Scientist: The starting design is a 65-residue minibinder against a bacterial NAD-dependent epimerase/dehydratase domain-containing protein.

Target: MKRYIFASTIYVYSDSGSFYRASKQSCELFIESYQKEYGIDFTILRYGSLYGPRSDETNWIQHVIKAALNDGKIVRKGDGEEIREYIHVKDAALLTVKMMDEEYKNQYAVITGQQTMKIKDVLTLINEIMGNKLKIKFVKEGNEGHYEITPYSFKPKFAKKITSNSFVDFGQGILELLDLEYKKGNPHQQ

Starting design: DDELIIDVFTIHDERIAKPFAKSDDDEDVKNAKNELQMEKIAMDYAYKIIKELGLNHIKLKVYYV

In silico complex, binder last:
Amino acid sequence: MKRYIFASTIYVYSDSGSFYRASKQSCELFIESYQKEYGIDFTILRYGSLYGPRSDETNWIQHVIKAALNDGKIVRKGDGEEIREYIHVKDAALLTVKMMDEEYKNQYAVITGQQTMKIKDVLTLINEIMGNKLKIKFVKEGNEGHYEITPYSFKPKFAKKITSNSFVDFGQGILELLDLEYKKGNPHQQ
Amino acid sequence: DDELIIDVFTIHDERIAKPFAKSDDDEDVKNAKNELQMEKIAMDYAYKIIKELGLNHIKLKVYYV
Repeated sequence: MKRYIFASTIYVYSDSGSFYRASKQSCELFIESYQKEYGIDFTILRYGSLYGPRSDETNWIQHVIKAALNDGKIVRKGDGEEIREYIHVKDAALLTVKMMDEEYKNQYAVITGQQTMKIKDVLTLINEIMGNKLKIKFVKEGNEGHYEITPYSFKPKFAKKITSNSFVDFGQGILELLDLEYKKGNPHQQ
Repeated sequence: DDELIIDVFTIHDERIAKPFAKSDDDEDVKNAKNELQMEKIAMDYAYKIIKELGLNHIKLKVYYV
């Protein structure tokens, strides 16, 4: 065994993510200790907001794609001002392979998207692709999505944001997902 | 031996969040399911890239806990 590649999360930078975040933070600390005590090399990958083929409806982008095709309407909690850097799973995969290079031994990487978008702008883009036929409603409801960011809750080890010169354009990634989901409902239109 | 063995360790069990869930629709449970699924999908694509490029010196062992 030459190196551990660990799938961590960008949630380690936040107070969000509950037990999922806590488990990833704990694993990072154990991996660091194993490297120090036993010389077991690692690379820790902190994935951001992934989207792409093969996801189910727990993925918000996939949920929106299905709702757009099946219902013609989308309801979202909040005001849509949240900011996300969506990264296509195939781009994340290419960067993951890159991180196996020797120069990334005992390094931390942030693997997020290169296109920053507000959630409302994501929905506007999808609506435009669908011919502006979607009914989009934002509802102010509950405080379950109410997150506070405190500067002292946790400070993970420094990570380098890893990017590439080539990536799936977000609009093209949305078109891909729309086509795949449409074909599931219409298998004879190959 | 120049063989690169890469062990991917991840916690891929929604049961970590389930004992404290308010319901099956709990936002933390849904988020954990999404994050874990997407990590797996990204790793599956990485594995395919390694095979397609003929990177025979990279052998992946994927571990879920």

How does it sit?

Colleague: Its first strand pairs with the target's N-terminal strand, its first helix meets target Phe19, and its second helix runs from target Tyr20 past the Arg54 loop to the helix bearing Val89 and Met100. All structures and binding changes here are computed, and none is confirmed by measurement.

Scientist: Take I5E with N31K. Binder Ile5, in the first strand, touches target Met1 and pairs with Lys2 and Arg3; Asn31, in the second helix, hydrogen-bonds to target Tyr11. Would this design be preferred over the start?

Colleague: Yes, it is predicted to bind better, and both swaps carry forward. Glu5 pairs with target Met1 and Arg3 and lies against Lys2, whose charge may suit it. Lys31 rests on target Tyr11 and Tyr20. Either swap could be responsible.

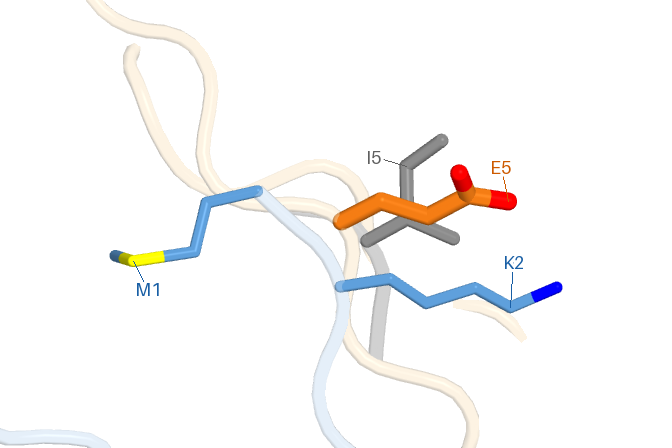
I5E beside target Met1 and Lys2, with the old side chain gray, the new one orange and target residues blue. Throughout, dashed lines are the polar contacts of just the one model drawn; the text counts only contacts that most of the models share.

Scientist: In the first strand, Leu4 touches target Met1 and Thr10 hydrogen-bonds to target Lys24. How should L4D with T10F rank against the best design so far?

Colleague: Level in predicted binding, so neither stays. Asp4 only grazes target Lys2, while Phe10 exchanges its hydrogen bond for contact with target Ala7. Gains and losses may cancel.

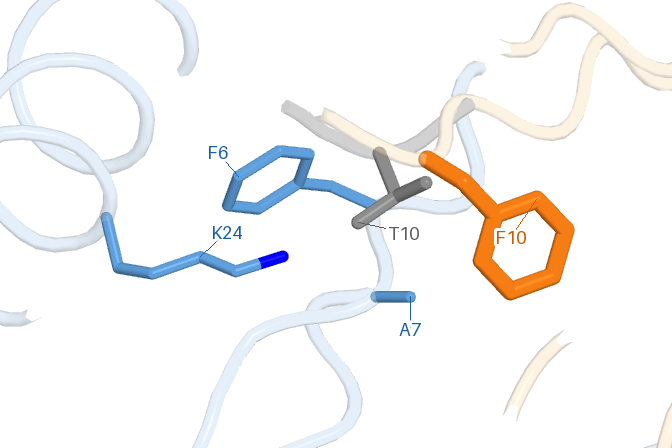
T10F with target Phe6, Ala7 and Lys24.

Scientist: Binder Asp7 pairs with the target strand, touches Tyr4 and forms a salt bridge with Lys2. Is binding preserved with D7E?

Colleague: Essentially preserved, in the prediction. Glu7 keeps those interactions, so either acid seems to fit. Asp7 stays.

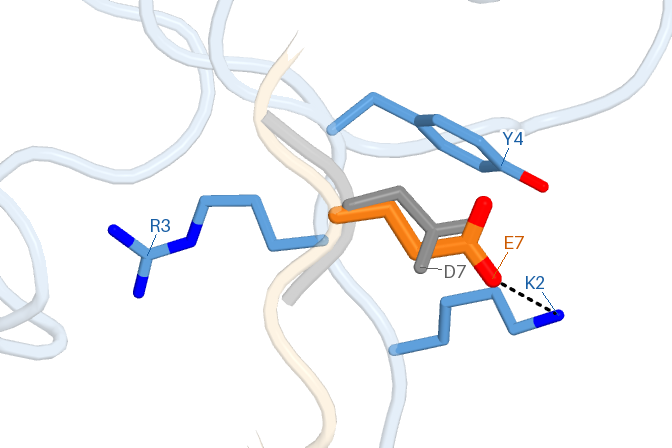
D7E with target Lys2, Arg3 and Tyr4.

Scientist: On the same strand, Ile6 sits against target Ile5 and Met100, and Ile11 against target Ser23 and Cys27. Does I6V with I11T strengthen the hold?

Colleague: No, computed binding stays roughly where it was, and neither is kept. Val6 reaches the same partners, while Thr11 touches target Phe6 instead. Both remain beta-branched, which probably suits a strand.

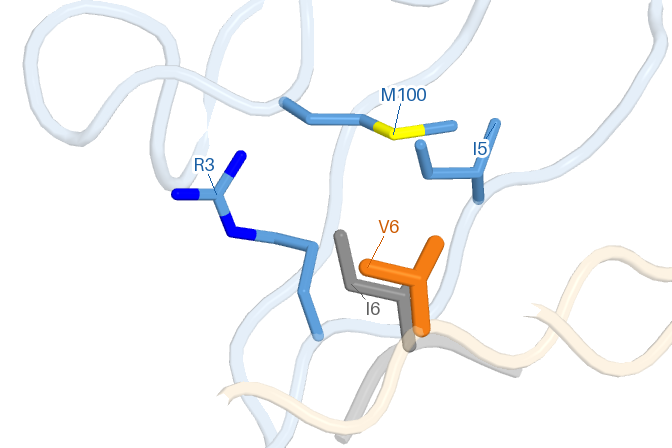
I6V with target Arg3, Ile5 and Met100.

Scientist: Ala46, in the second helix, lightly touches target Ala93 and Val97. Would A46R be preferred?

Colleague: No, the best design so far is predicted to bind far better. The variant has no reliable docked arrangement to inspect. A long, charged side chain probably cannot fit where these helices meet.

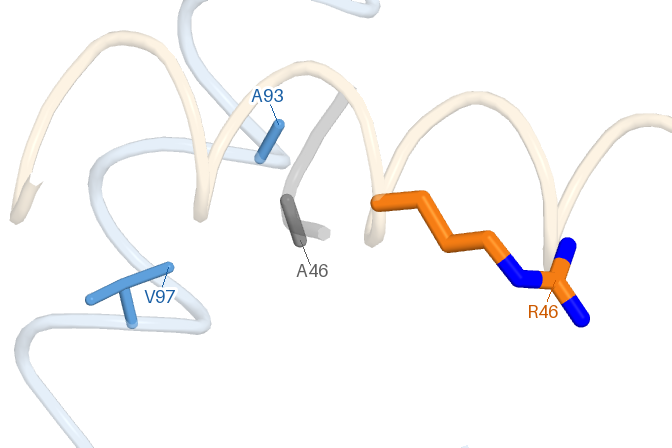
A46R laid onto the earlier design's pose, with target Ala93 and Val97.

Scientist: Glu3, just before the first strand, makes a backbone hydrogen bond with target Met1, and Val8 touches target Ile5. Where does E3V with V8I rank?

Colleague: Level, by prediction, so both are set aside. Both contacts persist: a backbone bond needs no particular side chain, and isoleucine offers much the same nonpolar surface as valine.

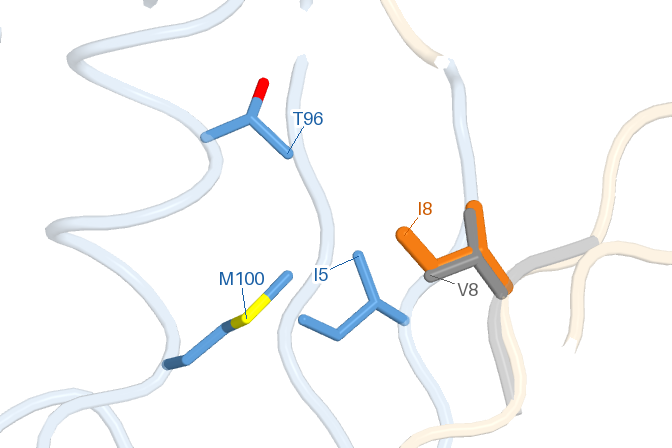
V8I with target Ile5, Thr96 and Met100.

Scientist: Leu4 touches target Met1, and Asp13, in the first helix, touches target Tyr20. Does binding survive L4K with D13P?

Colleague: Yes, predicted binding is about unchanged, and neither is adopted. Lys4 forms a salt bridge with target Glu102 and bonds to Met100's backbone, but nearby target Arg3 may repel it. Pro13 makes no lasting contact.

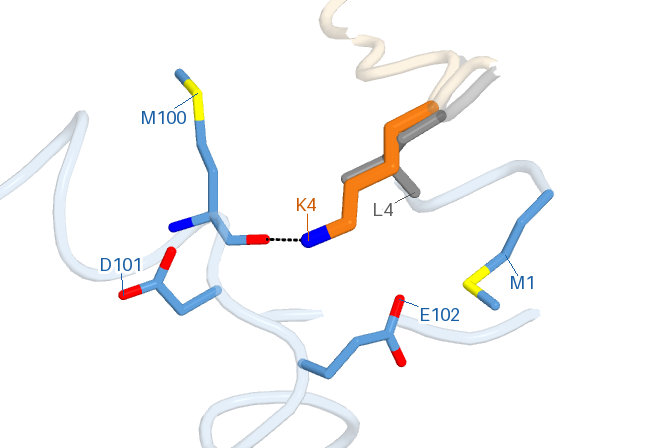
L4K with target Met1, Met100, Asp101 and Glu102.

Scientist: Gln37, in the second helix, touches target Ser55 and hydrogen-bonds to Asp56 and Thr58. Does Q37M tighten binding?

Colleague: No, it is expected to stay about the same, so Gln37 remains. Met37 lies against target Ser55 and Asp56 without hydrogen bonds, suggesting that a neutral side chain of similar size can do without them.

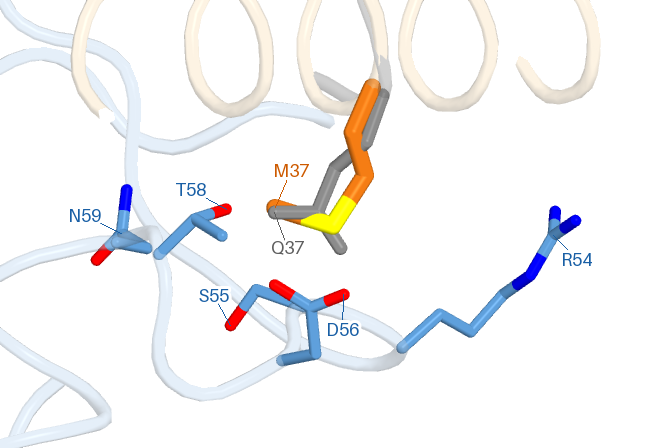
Q37M with target Arg54, Ser55, Asp56, Thr58 and Asn59.

Scientist: Back to binder Ile6, against target Ile5 and Met100. Would I6G be preferred?

Colleague: No, its predicted binding is far weaker. Gly6 loses both partners and only brushes target Arg3. Removing the side chain probably leaves a nonpolar gap and loosens the strand.

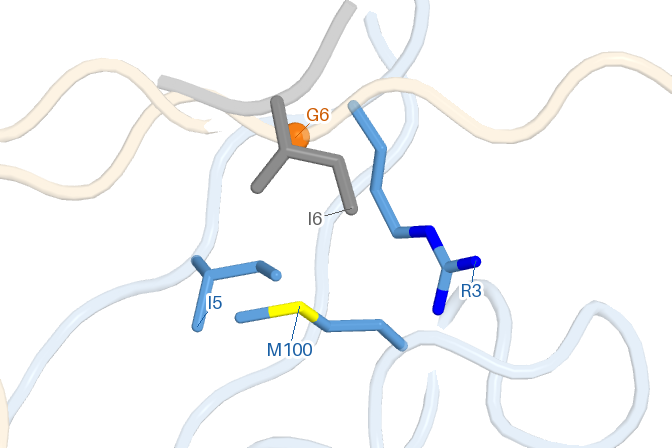
I6G with target Arg3, Ile5 and Met100.

Scientist: Binder Glu5 pairs with target Met1 and Arg3 and touches Lys2. Met38, in the second helix, meets target Leu50, Tyr51, Ser55 and Asn59. How does E5G with M38F rank?

Colleague: Below the best design so far, as modelled. Gly5 retains only the Arg3 pairing. Phe38 adds target Gly52 and Val89, but binder Asn34 loses its bond to target Asn59's backbone. A floppier strand or a crowding ring could be responsible.

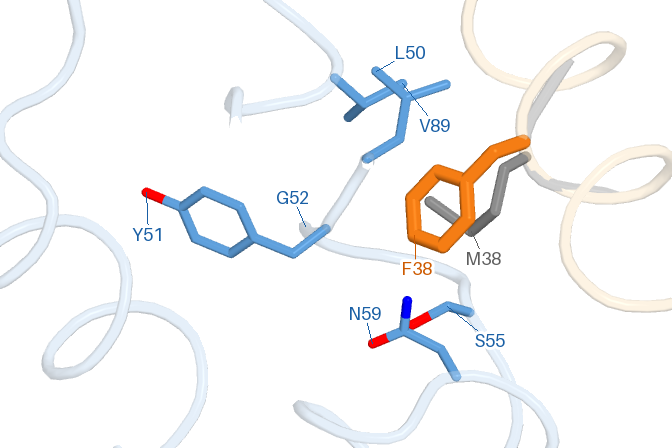
M38F with target Leu50, Tyr51, Gly52, Ser55, Asn59 and Val89.

Scientist: Besides Ile6 on target Ile5 and Met100, there is binder Phe9, which pairs with target Ile5 and Ala7 and touches Tyr4, Phe6 and Ile31. Is binding preserved under I6M with F9W?

Colleague: No, it is predicted to fall. Met6 just skims target Arg3 and Met100, and Trp9 keeps only Tyr4, losing its backbone pairing. Either new shape might disturb the strand.

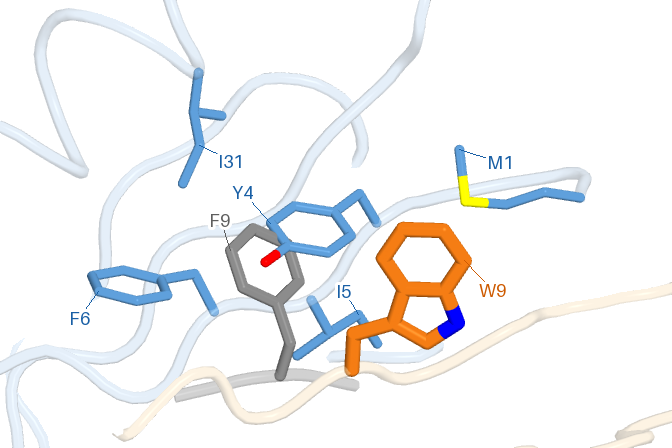
F9W with target Met1, Tyr4, Ile5, Phe6 and Ile31.

Scientist: In the first helix, Asp13 touches target Tyr20 and Ile16 touches target Phe19. Does D13Y with I16G strengthen the hold?

Colleague: Yes, predicted binding strengthens, and both carry forward. Tyr13 has no consistent contact, and Gly16 only grazes target Phe19, Tyr20 and Ser23. However, binder Asp28 and Ala32 now reach target Tyr20. Less bulk might let the binder settle closer, though neither swap can be credited alone.

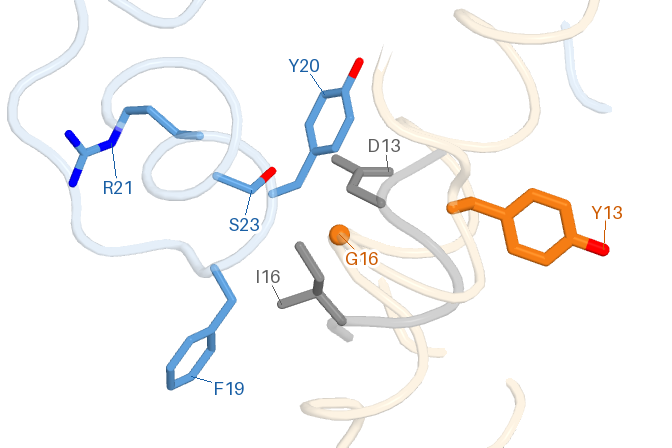
I16G and D13Y with target Phe19, Tyr20, Arg21 and Ser23.

Scientist: Val8 touches target Ile5. Glu39, in the second helix, meets target Ala7 and Tyr47 and forms a salt bridge with Lys24. Would V8E with E39D be preferred?

Colleague: No, the best design so far is expected to bind far better. Glu8 leaves target Ile5, and pairing with Met1 is lost. Asp39 keeps Ala7 and Tyr47 but not the salt bridge. Charge at a nonpolar site and a shortened acid could each hurt.

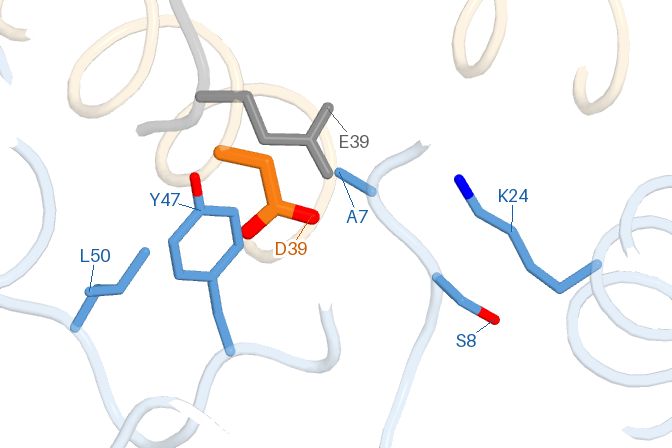
E39D with target Ala7, Ser8, Lys24, Tyr47 and Leu50.

Scientist: In the second helix, Lys30 grazes target Thr58, and Tyr45 rests on target Val89 and Lys90. Where does K30R with Y45A rank?

Colleague: Far lower in predicted binding. Arg30 gains a hydrogen bond to target Thr58's backbone, while Ala45 scarcely reaches target Ala93. Losing the ring's broad surface is the likelier cause, but the swaps come together.

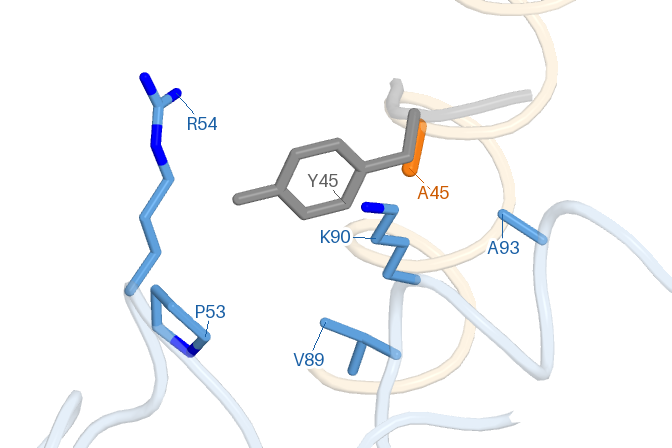
Y45A with target Pro53, Arg54, Val89, Lys90 and Ala93.

Scientist: Ile41, on that helix, nestles against target Arg54, Ser55 and Val89. Is binding preserved with I41W?

Colleague: No, computed binding drops sharply. Trp41 touches target Arg54 and bonds to its backbone but loses Ser55 and Val89. The ring is probably too large for the space.

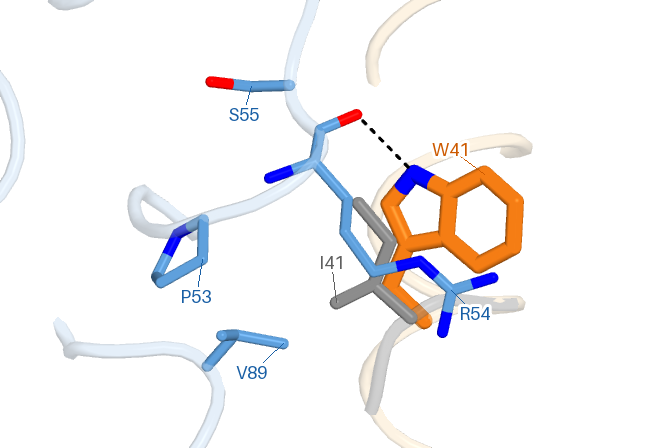
I41W with target Pro53, Arg54, Ser55 and Val89.

Scientist: Binder Lys31 lies on target Tyr11 and Tyr20. Does K31R strengthen binding?

Colleague: No, it is predicted to weaken. Arg31 hydrogen-bonds to target Tyr11 but leaves Tyr20, as the original asparagine also missed it. With the charge unchanged, shape may be the difference.

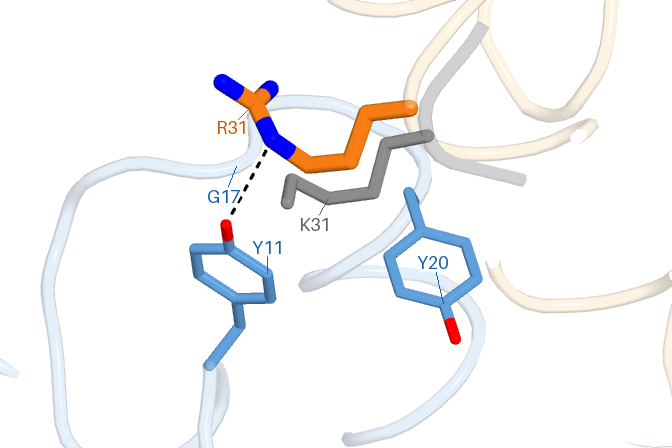
K31R with target Tyr11, Gly17 and Tyr20.

Scientist: Again Gln37, which touches target Ser55 and bonds to Asp56 and Thr58. Would Q37R be preferred?

Colleague: No, the prediction favors the best design so far. Arg37 gains a salt bridge with target Asp56 and a bond to Arg54's backbone, yet binder Thr10 loses its hydrogen bonds. Since methionine is tolerated, extra length or charge seems likelier to blame than losing glutamine's bonds.

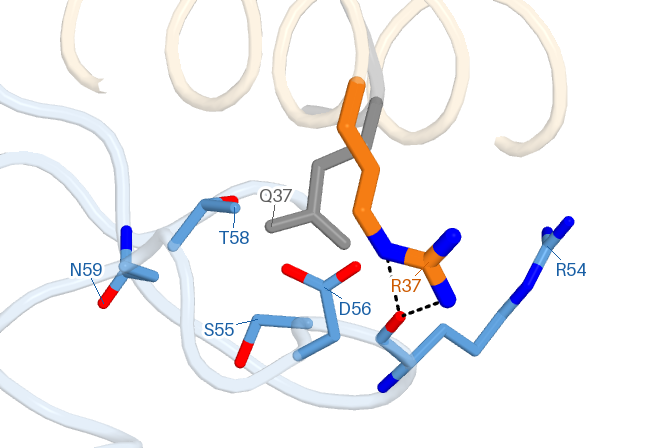
Q37R with target Arg54, Ser55, Asp56, Thr58 and Asn59.

Scientist: Thr10 hydrogen-bonds to target Lys24 and the backbone of Ala7. How does T10F alone rank?

Colleague: Above the best design so far in predicted binding, and it is kept. Phe10 rests on target Ala7, while binder Ile11 and Ala17 reach target Tyr20. Nonpolar packing may outweigh the lost bonds. The earlier tie includes L4D and lacks D13Y and I16G, and either difference could matter.

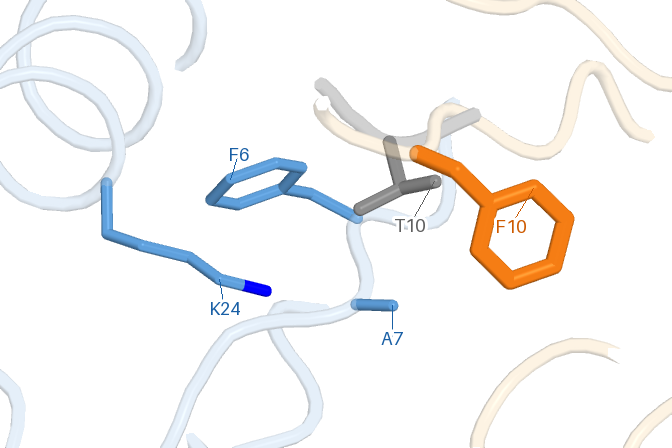
T10F with target Phe6, Ala7 and Lys24.

Scientist: Which design is best overall?

Colleague: That one, carrying I5E, T10F, D13Y, I16G and N31K. It has a confidently modelled interface and is predicted to bind far better than the start.

Final design: DDELEIDVFFIHYERGAKPFAKSDDDEDVKKAKNELQMEKIAMDYAYKIIKELGLNHIKLKVYYV

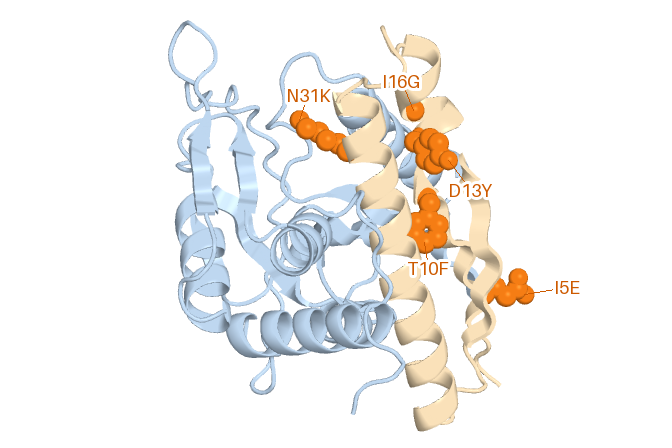
The final complex, with the target pale blue, the binder pale orange and side chains that differ from the start as orange spheres.

Scientist: What does this target want from a binder?

Colleague: The predictions favor a paired strand and a closely fitted helix. On the binder's strand, they favor a branched nonpolar residue at 6 against target Ile5 and Met100, an acid at 7 near target Lys2, and phenylalanine at 10. On the helix, they favor a neutral residue at 37, isoleucine over tryptophan at 41, a small side chain at 46, and lysine over arginine at 31, although Lys31 makes no clear contact in the final model.

Paired swaps give more tentative support to binder Glu5, nonpolar 8, Phe9, Tyr13 with Gly16, Met38, Glu39 reaching target Lys24, and Tyr45 covering target Val89 and Lys90. The predictions disfavor glycine at 6 and oversized side chains along the helix, even ones that add a hydrogen bond or salt bridge.